# Minibinder variants against DinB

The target is damage-inducible protein DinB.

Target sequence: MIAEQLLQDFDAEISNTRRTLERVPEGKNDWKCHDKSMEMGRLAMHCATLPFFGSYIILDDSMDMAQPKRPRIVLEFTTREAALKQLDEATKACREALASASDETLSAPWKFSFGDQLIANLPRSTTFRLMFFNHMIHHTAQLGVYLRLNDIPVPALYGPSADEQWSPR

Starting binder sequence: GFELTEEEEKAAADRIKENLTPGDMGPFMDVFDLVYPYAGADNEDSTMTDEQRQEILDFAESQDSEVVLDFAKLVASHEDRKANQ

Structure prediction before any mutation:
Amino acid sequence: MIAEQLLQDFDAEISNTRRTLERVPEGKNDWKCHDKSMEMGRLAMHCATLPFFGSYIILDDSMDMAQPKRPRIVLEFTTREAALKQLDEATKACREALASASDETLSAPWKFSFGDQLIANLPRSTTFRLMFFNHMIHHTAQLGVYLRLNDIPVPALYGPSADEQWSPR
Amino acid sequence: GFELTEEEEKAAADRIKENLTPGDMGPFMDVFDLVYPYAGADNEDSTMTDEQRQEILDFAESQDSEVVLDFAKLVASHEDRKANQ
Repeated sequence: MIAEQLLQDFDAEISNTRRTLERVPEGKNDWKCHDKSMEMGRLAMHCATLPFFGSYIILDDSMDMAQPKRPRIVLEFTTREAALKQLDEATKACREALASASDETLSAPWKFSFGDQLIANLPRSTTFRLMFFNHMIHHTAQLGVYLRLNDIPVPALYGPSADEQWSPR
Repeated sequence: GFELTEEEEKAAADRIKENLTPGDMGPFMDVFDLVYPYAGADNEDSTMTDEQRQEILDFAESQDSEVVLDFAKLVASHEDRKANQ
């Protein structure tokens, strides 16, 4: 039951991302911690939209980066409300796809290519975990550091933070 | 410029395919993050500027990974060719 194992933490991790996004300041989109780091607005919207990519890994037979078939993902942060709406839409799509996926589907290779050139052909479940699930968690952690560097309270995600007591979700 | 020959593109793709493993995915995700918004279906909205293409290459060079650099070069060359078609 591969989908059940992935779902066990899905809602909790999405909630962690959502709680972090709720704190992103409007008007600091271009702020970054280093010349080689992602801007805050882009990082926030990357977090908000990554579950769409998770759903594509499950629902689509393959992905060709030279001829993509899914709508362009827009990484412009405007308001917290808009970002959270994007996350909620992406979460719904991804959760429904994952909950409906069979072990056969999730165990099957998923082609990630660039035109005629095969880049990766890992199982869907491996790709889903690395390119979406772990990826979203990674960027949520980065966003938390950005909040701290901007003197914004950091939410309690896996235990208390300096700013907040942890409570069960 | 940014354009690779067909032979160079194939060589880069072959190196990526031969060497990409789950253990290499961290740097790959970082380059993927830079190209992610340009992977859309809208031809005109997916066109990169020269500045954006150079930014991808500069980032990839900082990662000290030939796989990541090969991927960035392949993407930058394809987007350059797309912009000039």

Every structure and effect reported here comes from computational prediction, and none is measured.

## Trial 1

Once F to Y at position 32 and F to E at position 59 are made in the binder, the predicted interaction is undermined. Beforehand, F32 in helix 2 rests against target F53 and M65, while F59 in helix 3 only grazes target K36. The variant cannot be placed reliably, so contacts cannot explain the loss, though a hydroxyl may suit that hydrophobic patch poorly. The starting design remains the incumbent.

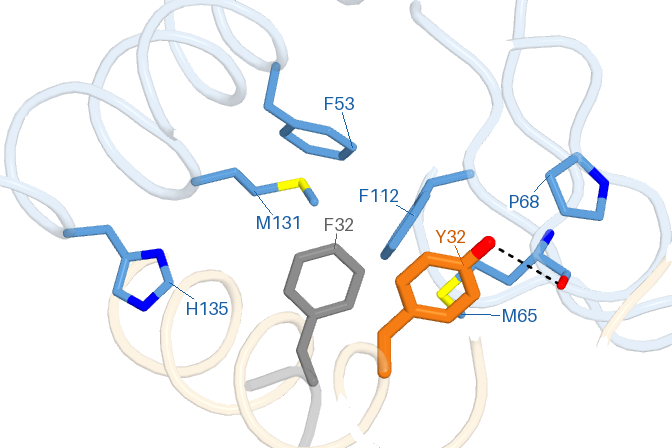
F to Y at position 32, with the old side chain gray, the new one orange, and target residues including F53, M65 and F112 blue. The close-ups each come from a single predicted structure, whose polar contacts are dashed; some don't hold up in repeat predictions, and the text doesn't count them.

## Trial 2

Carrying Y to N at position 36 and A to E at position 41, the binder is predicted to bind like the incumbent. Y36 lies against target I73, which the shorter N36 only brushes. In the loop, E41 meets target Q67, whereas A41 just skims target P68 and R70. The changes may offset each other, and neither is kept.

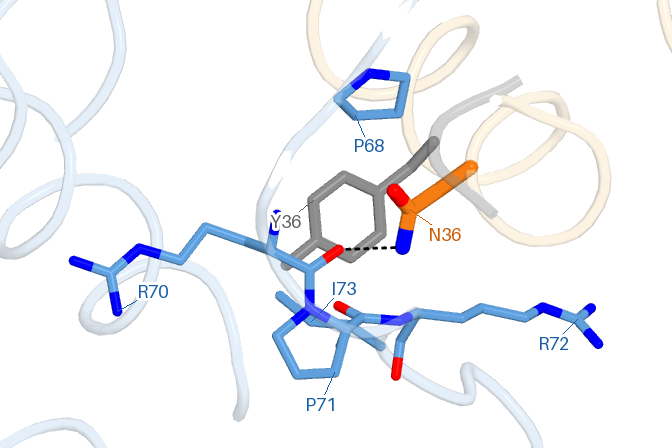
Y to N at position 36 near target R72 and I73, with the old binder laid onto the new pose.

## Trial 3

Adding Y to L at position 36 and L to W at position 74 is expected to make binding weaker. In the incumbent, Y36 contacts target I73, and L74 in helix 4 contacts target F114. Tryptophan might crowd F114, or leucine might fit less well than tyrosine, but without a trustworthy pose the cause stays open. Both mutations are dropped.

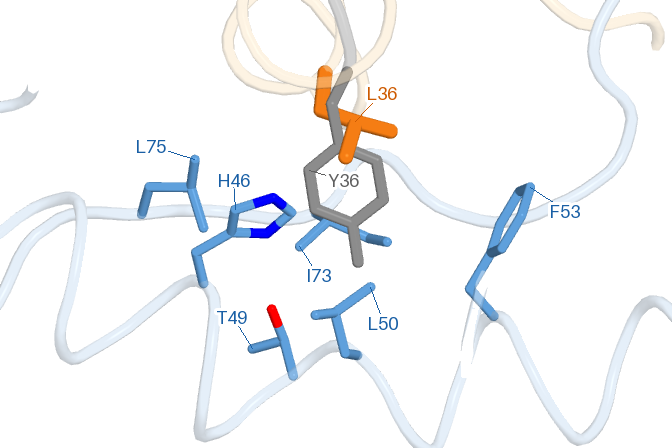
Y to L at position 36 near target F53, I73 and L75, with the variant laid onto the earlier design's pose.

## Trial 4

With P to A at position 37 and E to Y at position 79, predicted affinity rises far above the incumbent's. A37 still touches target L75, though the backbone hydrogen bond to target R72 goes. E79 has no steady partner, whereas Y79 lies against target A66 and hydrogen-bonds to the backbone of target M65 and A66. Binder V35 and Y36 also gain contact with target M65.

Tyrosine plausibly anchors this target loop, while replacing proline may let helix 2 settle more regularly. Their shares cannot be separated, and both enter the new incumbent.

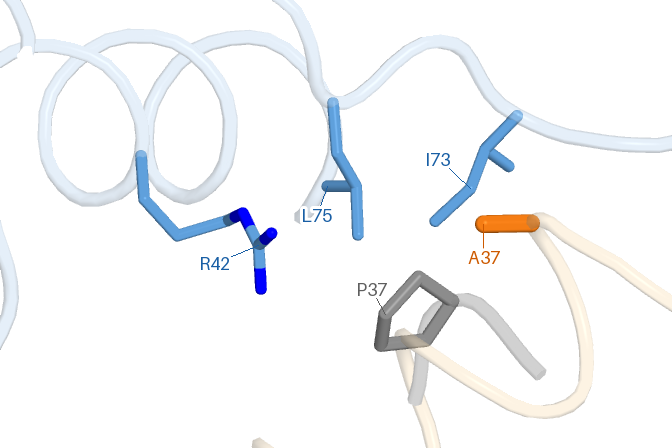
P to A at position 37, with target R42, I73 and L75.

## Trial 5

The computed binding outcome for Y to E at position 36 and D to R at position 64 is a large loss against the incumbent. Y36 now nestles among target F53, M63, M65, P68, R70 and I73, while E36 makes only glancing contacts. A carboxylate is probably a poor match for this largely nonpolar pocket. R64 also puts a positive charge near target K36, which D64 touches lightly, so repulsion may contribute. The incumbent stands.

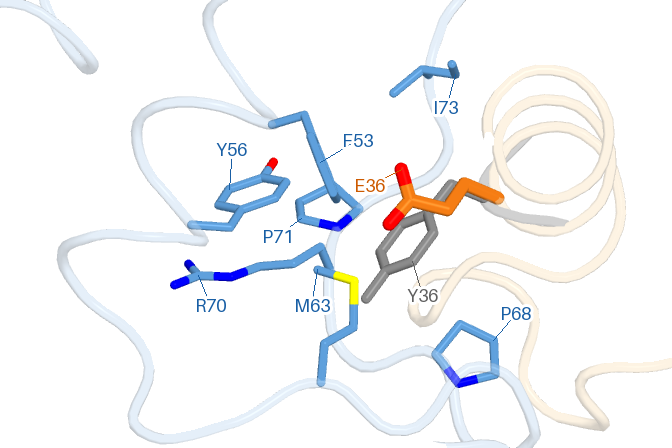
Y to E at position 36, with target F53, Y56, M63, P68 and I73.

## Trial 6

Once F to L at position 28 and D to A at position 33 are made, the modelled interaction is greatly strengthened. L28 keeps the contact with target F112. A33 gives up the aspartate's hydrogen bond to target H46 and only skims its surroundings. Earlier in helix 2, however, P22 reaches target L130, M25 meets target M131, and the G26 backbone bonds to target H135.

Smaller side chains may seat the helix better, and burying the aspartate may cost more than its hydrogen bond repays. Both mutations are carried forward.

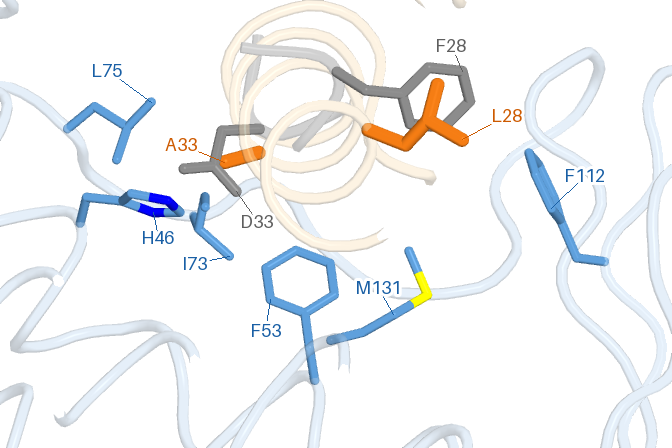
D to A at position 33 and F to L at position 28, with target H46, F53, L75 and F112.

## Trial 7

Carrying F to W at position 71 and Y to L at position 79, the binder is predicted to bind far worse than the incumbent. F71 spans target M65, F112 and F114, but the larger W71 keeps only F114 of these and meets target Q117 and I119. L79, lacking a hydroxyl, loses the bonds to the target backbone and finds no steady partner. Either change could loosen helix 4, and neither is retained.

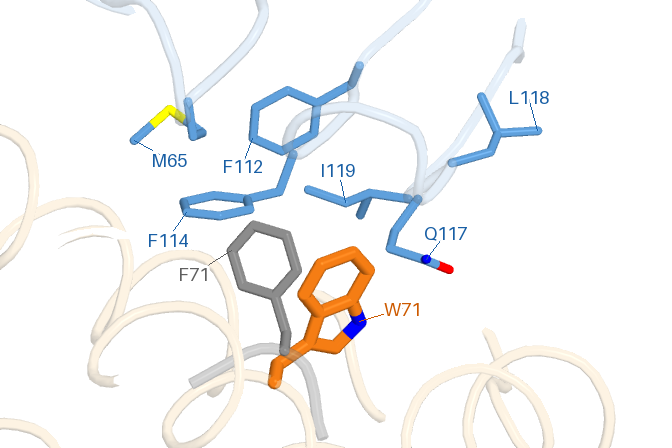
F to W at position 71, with target M65, F112, F114, Q117 and I119.

## Trial 8

Adding F to A at position 32 and S to Q at position 46 is expected to make binding tighter. F32 touches target M63, M65, F112 and M131, and A32 retains only M65. Where S46 has no stable contact, the longer Q46 hydrogen-bonds to target Q67 and the backbone of target P68. Binder D30 and A33 gain packing against target H135 and F53, respectively.

The new loop bonds may outweigh the lost ring, or alanine may let the helix sit closer. This variant becomes the incumbent.

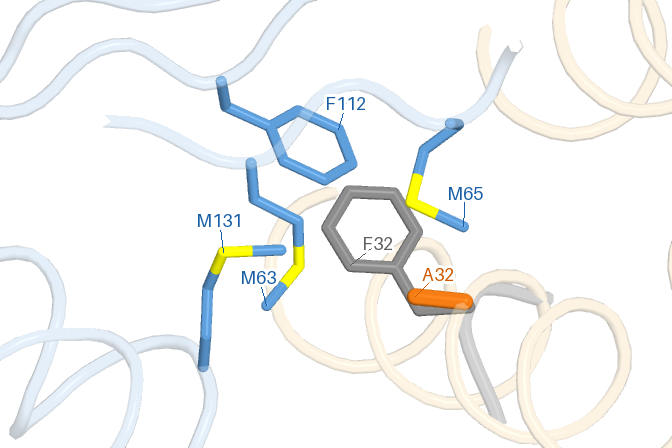
F to A at position 32, with target M63, M65, F112 and M131.

## Trial 9

With L to F at position 20 and Y to M at position 36, predicted affinity stays about level with the incumbent's. F20 keeps target A120 and adds target L122. M36 holds target F53, P68 and R70, trading Y56, M63 and M65 for I73. A flexible hydrophobic chain seems able to stand in for the ring, at least alongside F20. The incumbent is unchanged.

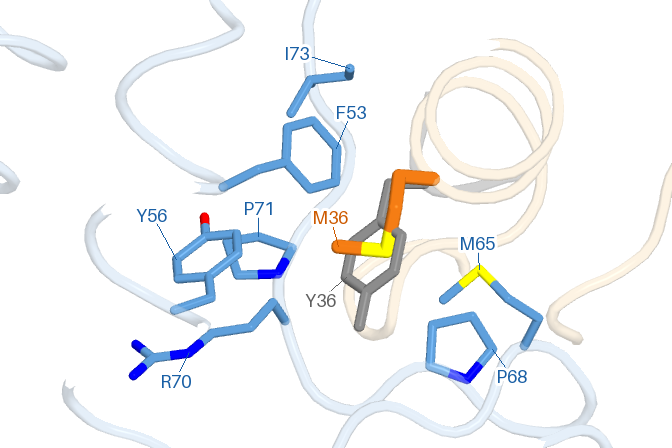
Y to M at position 36, with target F53, Y56, P68, R70 and I73.

## Trial 10

For V to Y at position 35 and Y to I at position 36, the computed binding outcome is a large loss against the incumbent. Y35 keeps valine's contact with target M65, bonds to its backbone and reaches target P68. I36 leaves target Y56, P68 and R70 for R72 and I73, and binder Q46 loses its bond to target P68. Short, branched isoleucine may fill the pocket poorly, or Y35 may displace the target loop. Both are discarded.

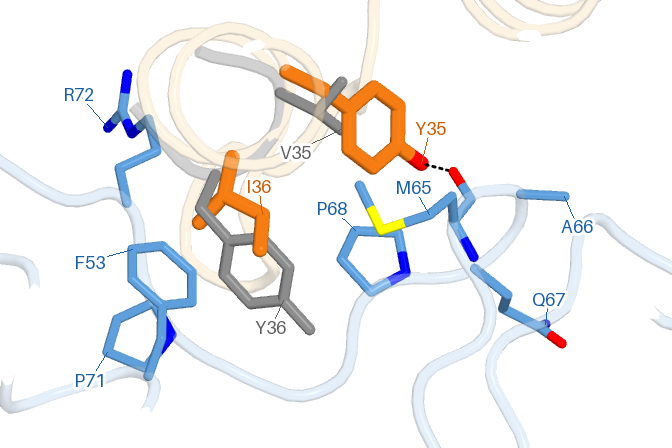
Y to I at position 36 and V to Y at position 35, with target F53, M65, P68 and R72.

## Trial 11

Once A to L at position 13 and K to H at position 17 are made, the predicted interaction is roughly preserved. L13 touches target Q117, as alanine does. K17 hydrogen-bonds to target Q117 and leans on target L118, whereas H17 bonds to the L118 backbone. Helix 1 appears to have comparable ways of meeting this target strand. The incumbent stays.

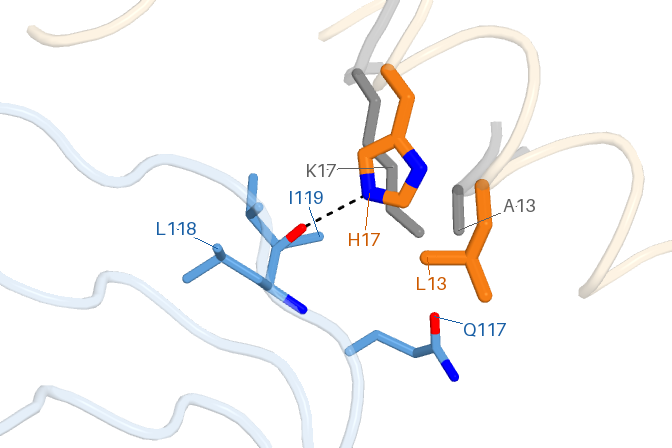
K to H at position 17 and A to L at position 13, with target Q117, L118 and I119.

## Trial 12

Carrying I to V at position 16 and A to I at position 39, the binder is modelled as binding like the incumbent. V16 is smaller but still reaches target I119, and I39 turns a faint touch on target P68 into packing. These modest hydrophobic changes may matter little or cancel out. Neither is carried forward.

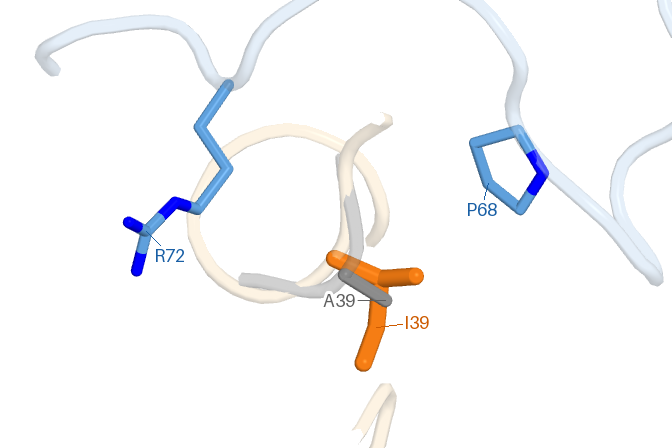
A to I at position 39, with target P68 and R72.

## Trial 13

Adding L to I at position 34 and V to R at position 75 is expected to make binding much weaker. L34 sits against target L75, which I34 scarcely reaches. Binder R75 keeps valine's contact with target F114 and adds target M65, but brings a charge to nonpolar neighbours. Burying that charge is a plausible cost, as is the poorer fit at position 34. The incumbent holds.

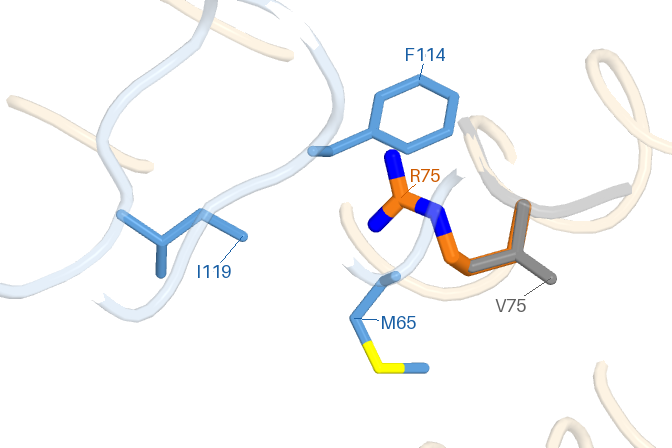
V to R at position 75, with target M65, F114 and I119.

## Trial 14

With M to Q at position 25 and A to K at position 32, predicted affinity sinks far below the incumbent's. M25 covers target L130 and M131, while the polar Q25 keeps only L130. K32 extends beyond target M65 to F53 and M63, none of which can neutralize it. Both mutations probably put water-loving groups on a greasy surface, and both are dropped.

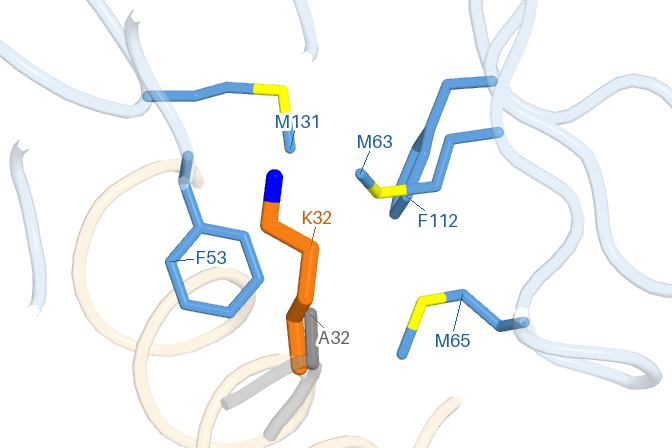
A to K at position 32, with target F53, M63, M65, F112 and M131.

## Trial 15

The computed binding outcome for D to R at position 30 and D to A at position 42 is a loss relative to the incumbent. R30 stays against target H46 and H135 and reaches target M38, but lacks the aspartate's hydrogen bonds to target H135 and H139. A42 forfeits packing on target P71 and R72, along with the salt bridge and hydrogen bond to R72. Either lost carboxylate could account for the decline, and both aspartates remain.

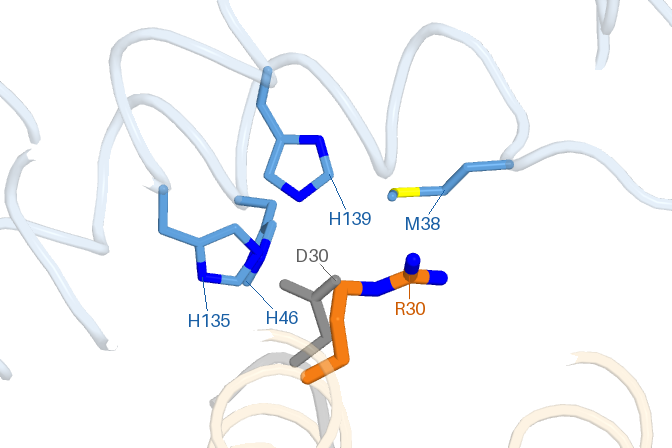
D to R at position 30, with target M38, H46, H135 and H139.

## Trial 16

Once N to D at position 43 and L to E at position 74 are made, the modelled interaction stays much as in the incumbent. Position 43 still touches target R72, with no new salt bridge, and position 74 still touches target F114. Glutamate may pack through its carbon stem while leaving its charge in water. Neither mutation is adopted.

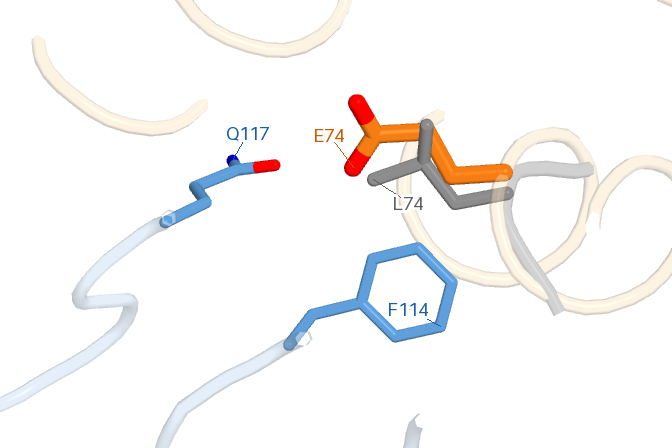
L to E at position 74, with target F114 and Q117.

## Trial 17

Carrying N to R at position 43 and F to R at position 59, the binder is predicted to bind about as well as the incumbent. R43 maintains the contact with target R72. R59 preserves packing against target M38 and forms a salt bridge with target E39, but also approaches the positive target R42. Attraction and repulsion may balance. The incumbent is retained.

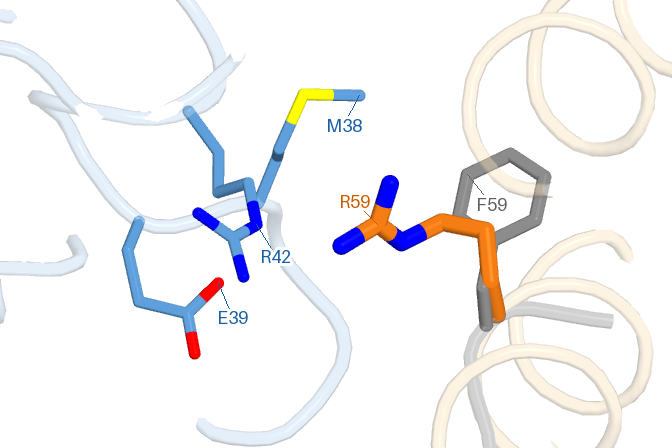
F to R at position 59, with target M38, E39 and R42.

## Trial 18

Adding M to F at position 25 and Q to R at position 46 is expected to leave binding about the same. F25 keeps target L130 and M131 and extends to target A120 and L122. R46 retains the bond to the target P68 backbone but merely touches target Q67. Broader hydrophobic contact may compensate for the lost hydrogen bond. Neither mutation is kept.

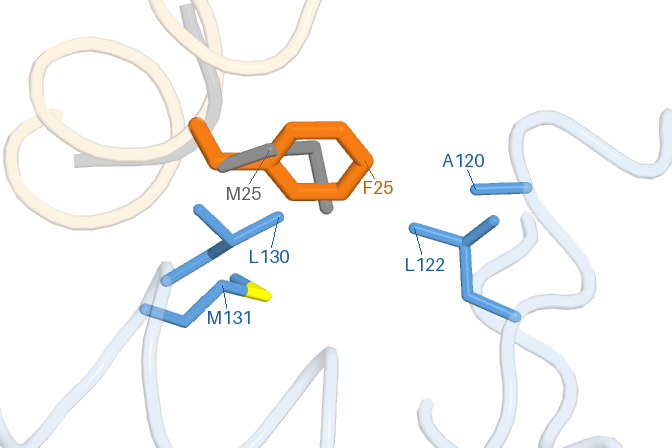
M to F at position 25, with target A120, L122, L130 and M131.

## Best design

The trial 8 variant is the overall best, with predicted binding far better than the start. It carries L28, A32, A33, A37, Q46 and Y79.

Final sequence: GFELTEEEEKAAADRIKENLTPGDMGPLMDVAALVYAYAGADNEDQTMTDEQRQEILDFAESQDSEVVLDFAKLVASHYDRKANQ

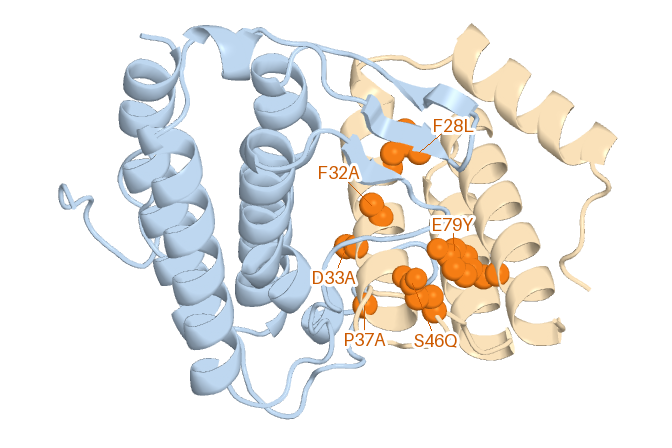
The whole final complex, with the target pale blue, the binder pale orange, and side chains that differ from the start as orange spheres.

## What DinB wants from a binder

Because the mutations come in pairs, preferences at single positions are inferences. The predictions favor a largely hydrophobic face on helix 2: methionine or phenylalanine at 25 against target L130 and M131, leucine at 28 and 34, and small alanines at 32, 33 and 37. Tyrosine at 36 fills the pocket between target F53 and P68, with methionine a plausible substitute. On helix 4, they favor F71 and V75 against target F114, and Y79 bonding to the backbone of target M65 and A66.

Polar side chains are favored where they have specific partners: binder D30 with target H135 and H139, binder D42 with target R72, and binder Q46 with target Q67 and P68. Binder positions 13, 16, 17, 20, 39 and 43 appear tolerant of the changes tried.

The predictions disfavor variants with charge at binder positions 32, 36 or 75, isoleucine at 34 or 36, larger aromatics at 35 or 71, or no hydroxyl at 79. Extra contact alone does not reliably improve predicted binding; the side chain's size and polarity also appear to need to match the surface it meets.